The target is an ESAT-6-like protein from Actinomycetes.

Target sequence: MSMIKVTSTELDAVSTQLTATSGDISTQLSSARGHVDGLVNEGWAGAASLSFKELYEEWNRSADQLKVALDGIAAQLKAAAKAYQDTEDSLASQLRG

Starting minibinder sequence: PSDEEEERIASEILKAFMISDKLIESAEKGVDEFEKIAETETDRRKVREARSFLNDLKRLKNQ

All structures and changes in binding described here were predicted by computer, not measured in the laboratory.

A50M yielded a mutant predicted to grip the target far less firmly than the baseline, the best design so far and here the starting one. Ala50, in the binder's third helix, had made only glancing contact with target Leu66, Ala69 and Ile73. The mutant could not be placed on the target with confidence. Methionine suits hydrophobic surroundings, but it may have been too long for the space between these helices.

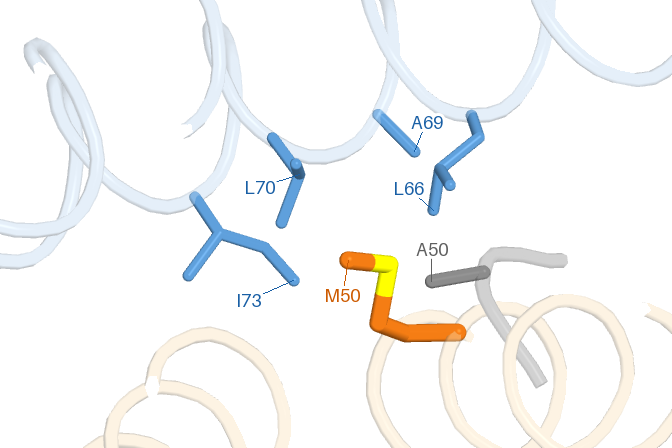
A50M is shown near target Leu66, Ala69, Leu70 and Ile73, with the old side chain gray, the new one orange and target residues blue. Here and below, any dashes link polar atoms that lie close in one sampled model; the discussion ignores those that don't recur across predictions.

A16L/F17Y/A27M/L60M was evaluated next, and the result was a much looser predicted binder than the baseline, with no reliable bound structure. Binder Ala16 had grazed target Gln28, and Phe17 had rested against target Ala32, Val36, Phe52, Tyr56 and Trp59. Binder Ala27 had met target Leu70, and Leu60 target Glu58 and Trp59. Enlarging the alanines could have crowded the interface, although no single mutation could be blamed.

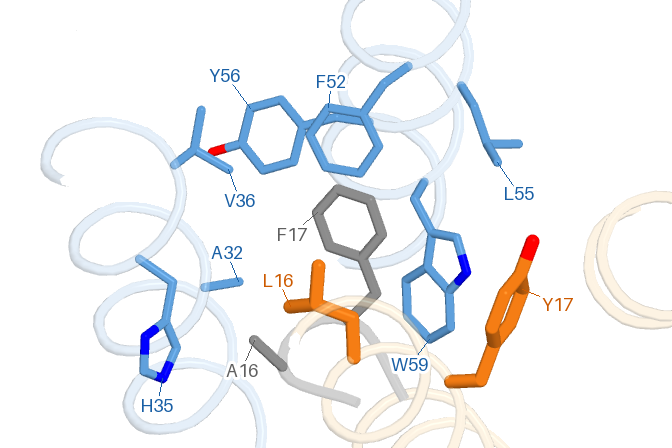
F17Y and A16L, overlaid on the earlier design's pose, appear with target Ala32, Val36, Phe52, Tyr56 and Trp59.

Relative to the baseline, A50I weakened the predicted association. Isoleucine pressed against target Ala69 and Ile73 where alanine had scarcely reached, and binder Leu23 gained target Ile25, but binder Phe53 lost its contact with target Ala69. As with methionine, extra bulk at position 50 seemed to cost more than it returned, perhaps by disturbing neighboring packing.

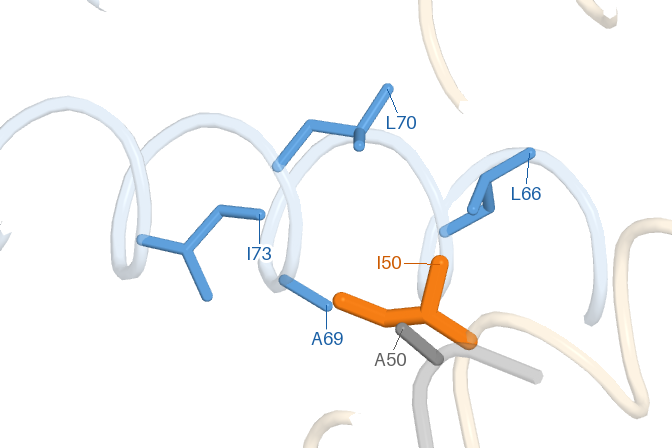
A50I is shown beside target Leu66, Ala69, Leu70 and Ile73.

In terms of predicted binding, F17S/L23R/E33P/F34Y made the binder inferior to the baseline and left its placement uncertain. Serine stripped the aromatic ring from position 17. In the binder's second helix, Leu23 had lain against target Asp24, Glu33 against target Val14, and Phe34 against target Ile73, Gln76 and Leu77. Lost hydrophobic surface and a helix-breaking proline were both plausible causes.

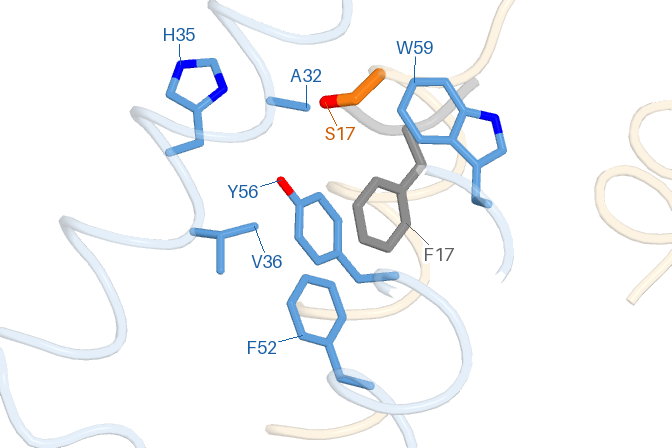
F17S is shown with target Ala32, Val36, Phe52, Tyr56 and Trp59.

Applied to the baseline, L60A was roughly neutral for predicted binding. Leu60, near the end of the binder's third helix, had leaned on target Glu58 and Trp59, whereas alanine kept no lasting contact. The salt bridge from binder Arg59 to target Glu58 also disappeared. These peripheral interactions apparently contributed little, and the mutation was not kept.

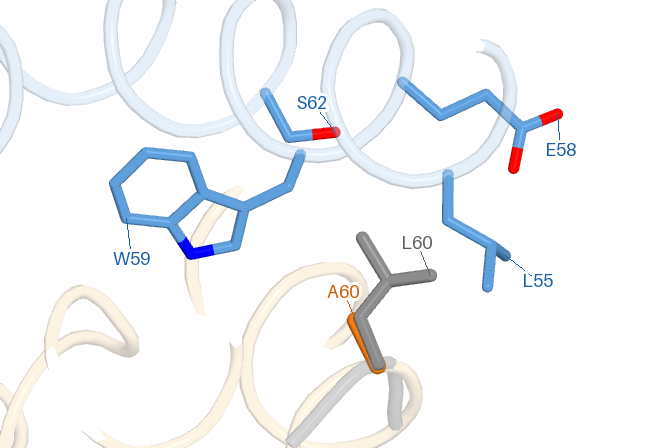
L60A is shown near target Leu55, Glu58, Trp59 and Ser62.

I37P produced a binder expected to hold the target far less firmly than the baseline. Ile37, in the binder's second helix, had nestled against target Leu11, and the mutant had no dependable bound arrangement. Proline lacks the amide hydrogen needed for helical hydrogen bonding, so it probably distorted the helix as well as removing a hydrophobic contact.

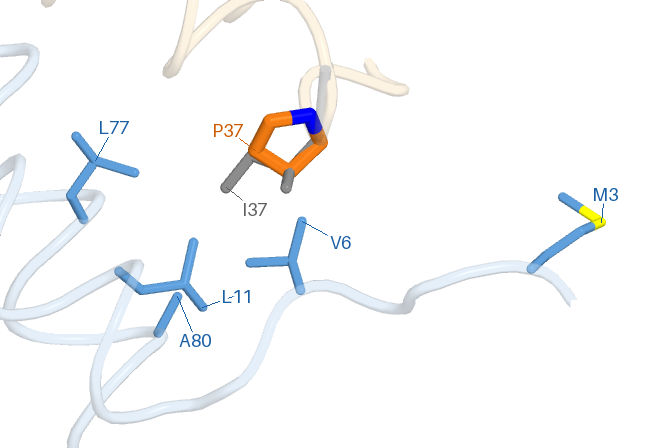
I37P is shown with target Val6, Leu11, Leu77 and Ala80.

When I13K was evaluated, it gave a tighter predicted binder and became the baseline. Ile13, in the binder's first helix, had touched target Leu39 and Phe52. Lysine kept Phe52 and exchanged Leu39 for Trp44, in a target loop, while binder Phe17 gained target His35 and lost Trp59. Lysine can lay its hydrocarbon stem along aromatic rings while leaving its charge exposed to water, which may explain the gain.

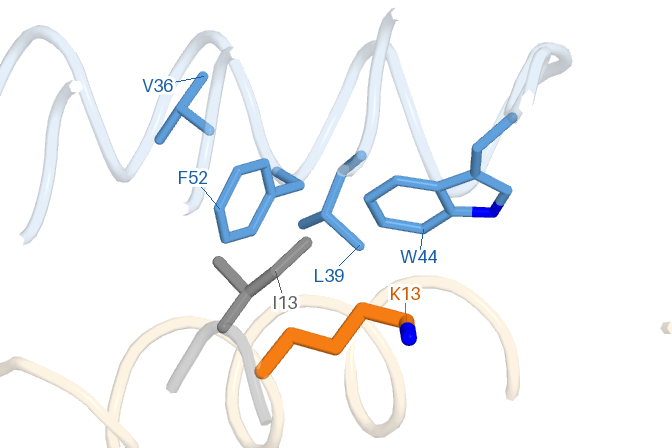
I13K is shown among target Val36, Leu39, Trp44 and Phe52.

Relative to this baseline, A27R greatly weakened the predicted association, and no convincing complex emerged. Ala27, in the binder's second helix, had sat against target Leu70. A long, charged arginine was probably hard to accommodate where a methyl group had met a hydrophobic surface.

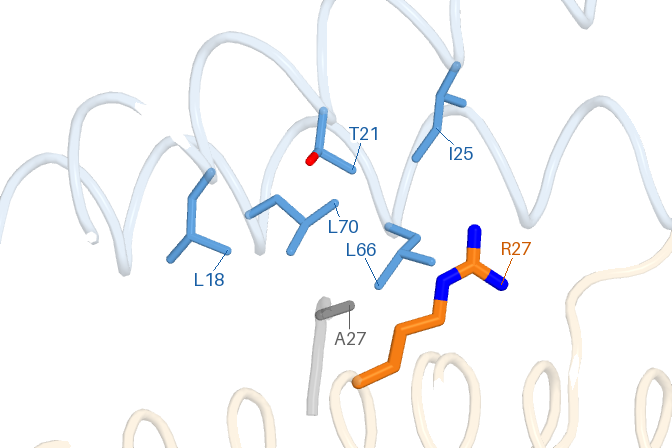
A27R is shown near target Leu18, Thr21, Ile25, Leu66 and Leu70.

For binding the target, L14K/F17G/F34Y/A50I was predicted to make the binder far inferior to the baseline, with no trustworthy placement. Binder Leu14 had been lodged among target Phe52, Leu55, Tyr56 and Trp59, an unpromising place for a charge. Glycine erased the side chain that had met target Ala32, His35, Val36 and Phe52, and tyrosine added a hydroxyl near target Ile73 and Leu77. Only A50I was separately known to be unfavorable.

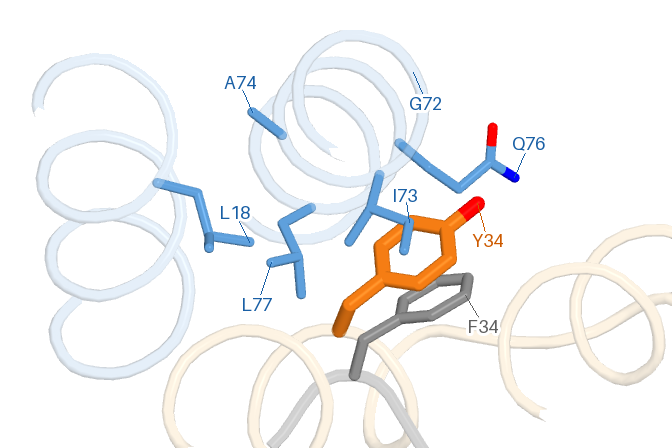
F34Y, overlaid on the earlier design's pose, appears with target Leu18, Ile73, Gln76 and Leu77.

Introduced into the baseline, D56S disfavored predicted binding. At this position in the binder's third helix, aspartate and serine alike only brushed target Ser62. The contacts did not explain the loss.

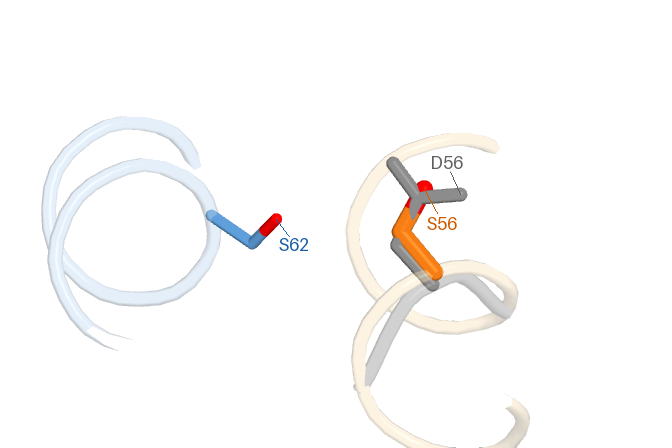
D56S is shown beside target Ser62.

V31S/A50M yielded a mutant whose modelled grip was far weaker than the baseline's and whose position on the target was unresolved. Binder Val31 had lightly touched target Leu70 and Ile73, adjoining the patch under binder Ala50. A50M alone had already caused a large loss, so little could be inferred about the polar serine.

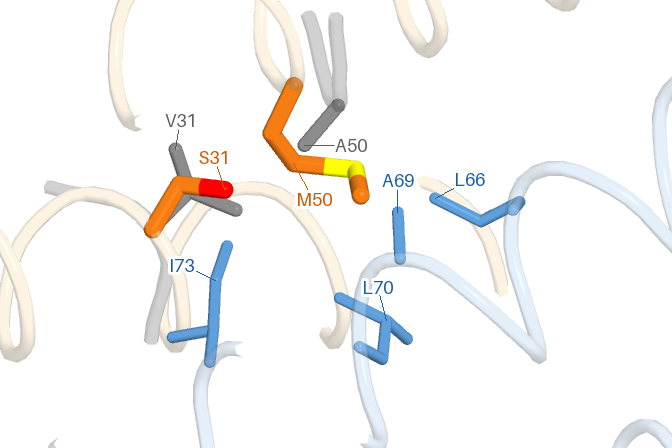
A50M and V31S, overlaid on the earlier design's pose, appear with target Leu66, Ala69, Leu70 and Ile73.

Evaluation of M18P/I19G/L23A/D56I gave a much looser predicted binder than the baseline, without a credible bound structure. In the loop after the binder's first helix, Met18 had contacted target Trp59, and Ile19 target Ile25, Trp59 and Ala63. Binder Leu23 had covered target Thr21 and Asp24, while Asp56 had only skimmed target Ser62. Together the mutations probably removed hydrophobic packing and reshaped the loop, but their shares could not be separated.

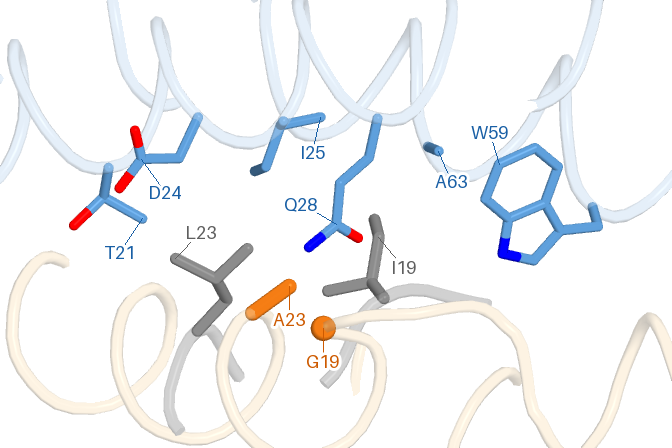
I19G and L23A, overlaid on the earlier design's pose, appear with target Thr21, Asp24, Ile25, Trp59 and Ala63.

Relative to the baseline, E6Y/L23Q/K36W/K46M left the predicted association about the same and was not retained. Binder Glu6 had contacted target Ala47 and Ala48, hydrogen bonding to the latter's backbone. Tyrosine instead met target Leu39, Glu42 and Trp44 and bonded to the Glu42 backbone. Binder Gln23 kept target Thr21 and traded packing against Asp24 for a hydrogen bond to Gln28. Binder Trp36 found no stable partner, where lysine had grazed target Ile4.

Binder Met46 replaced lysine's hydrogen bond to target Gln76 with packing against Gly72 and Ile73. Elsewhere, binder Phe17 gained target Gln28, Ser31 and Trp59, while binder Ile19 and Ile37 lost target Ile25 and Leu77, respectively. The gains and losses may have cancelled.

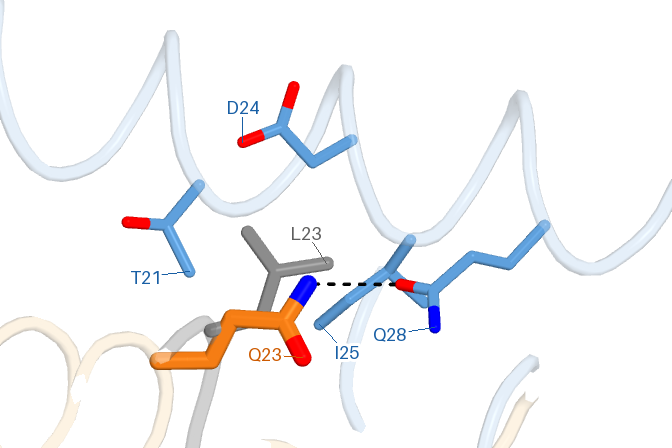
L23Q is shown with target Thr21, Asp24, Ile25 and Gln28.

In terms of predicted binding, E6L/K46E made the binder superior to the baseline, and both mutations were carried forward. Leu6, in the binder's first helix, gave up glutamate's contacts with target Ala47 and Ala48 and only brushed Trp44. Glu46, in the third helix, lay against target Ile73 instead of bonding to Gln76. The old hydrogen bonds were evidently dispensable, but the modest new contacts did not account for the improvement or show which mutation drove it.

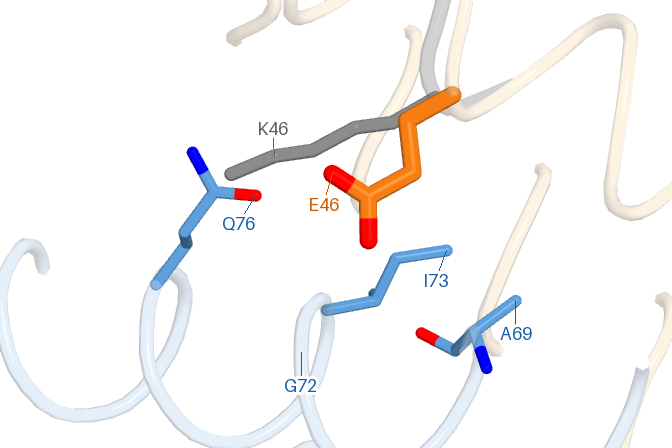
K46E is shown near target Ala69, Gly72, Ile73 and Gln76.

Applied to the new baseline, S26N/A27E strongly disfavored predicted binding, and no secure complex was found. Binder Ser26 had hydrogen bonded to target Gln17 and Thr21, an arrangement that the longer asparagine might not reproduce. Glutamate put a charge at position 27, facing target Leu70. Every mutant that enlarged Ala27 had fared far worse, suggesting a tight site, although only arginine was tested alone.

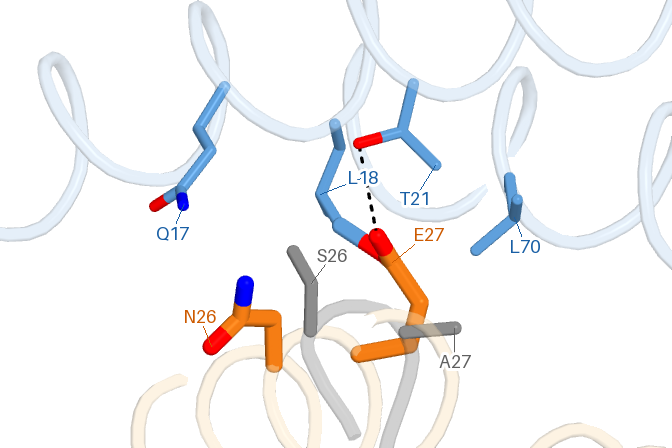
A27E and S26N are shown with target Gln17, Leu18, Thr21 and Leu70.

E7K/S11V/F17V/E33F yielded a binder predicted to grip the target more firmly than the baseline, which it replaced. Binder Glu33 had touched target Val14 while lying close to the like-charged Glu10. Phenylalanine removed that apparent repulsion and spread across target Val6, Glu10, Leu11, Val14 and Leu77, while binder Ile37 lost target Leu11. Binder Lys7 lay along target Trp44, Ala48 and Ser51 and hydrogen bonded to Ser51, where glutamate had merely grazed Ala48. Nearby, binder Asp3 gained hydrogen bonds to target Trp44 and the Ala48 backbone.

Binder Val11 lightly touched target Phe52 and Leu55, where serine had made no lasting contact. Binder Val17 kept target Ala32 but lost His35, so an aromatic ring was not essential there. The new contacts at positions 7 and 33 offered plausible explanations, but none of these mutations was tested alone.

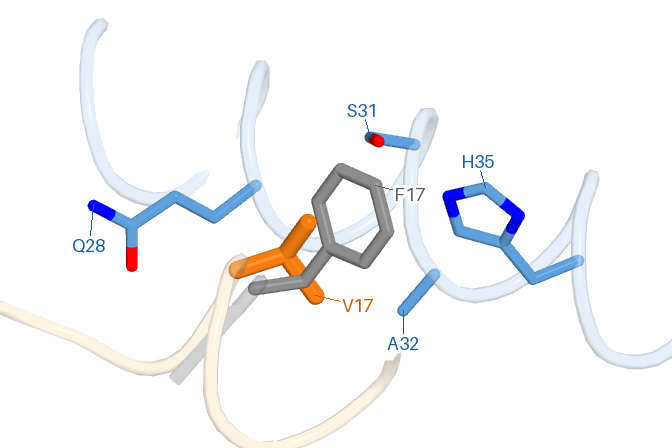
F17V is shown with target Gln28, Ser31, Ala32 and His35.

This mutant, carrying E6L/E7K/S11V/I13K/F17V/E33F/K46E, was the best design overall. It had a confidently modelled interface and was predicted to bind far better than the starting design.

Final sequence: PSDEELKRIAVEKLKAVMISDKLIESAEKGVDFFEKIAETETDRREVREARSFLNDLKRLKNQ

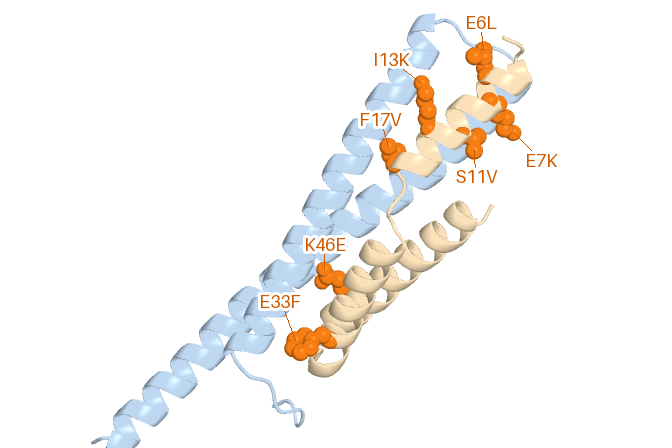
The whole final complex is shown with the target pale blue, the binder pale orange and side chains that differ from the start as orange spheres.

Overall, the predictions favored hydrophobic coverage along the target's helices. Binder Leu14 and Met18 covered the aromatic patch around target Phe52, Tyr56 and Trp59, and binder Ile19 met target Ile25. Binder Phe33 and Phe34 covered target Leu11, Val14, Ile73 and Leu77, while binder Phe53, Leu54 and Leu57 gathered around target Leu66. Polar contacts accompanied this packing, from binder Asp3 and Lys7 near target Trp44 and Ser51, binder Ser26 to target Gln17 and Thr21, and binder Asp43 to target Gln76. Lysine at binder position 13 was the only mutation favored on its own, although it was not among the final model's main contacts.

The predictions also favored keeping alanine at binder positions 27 and 50 and aspartate at 56, whereas valine sufficed at 17 and position 60 tolerated trimming. They argued against bulk at 50, bulk or charge facing target Leu70, and proline in the binder's second helix. More tentatively, since the evidence came from combined mutations, they disfavored a charge at binder position 14, an acidic side chain beside target Glu10, and loss of the binder's hydrophobic loop residues.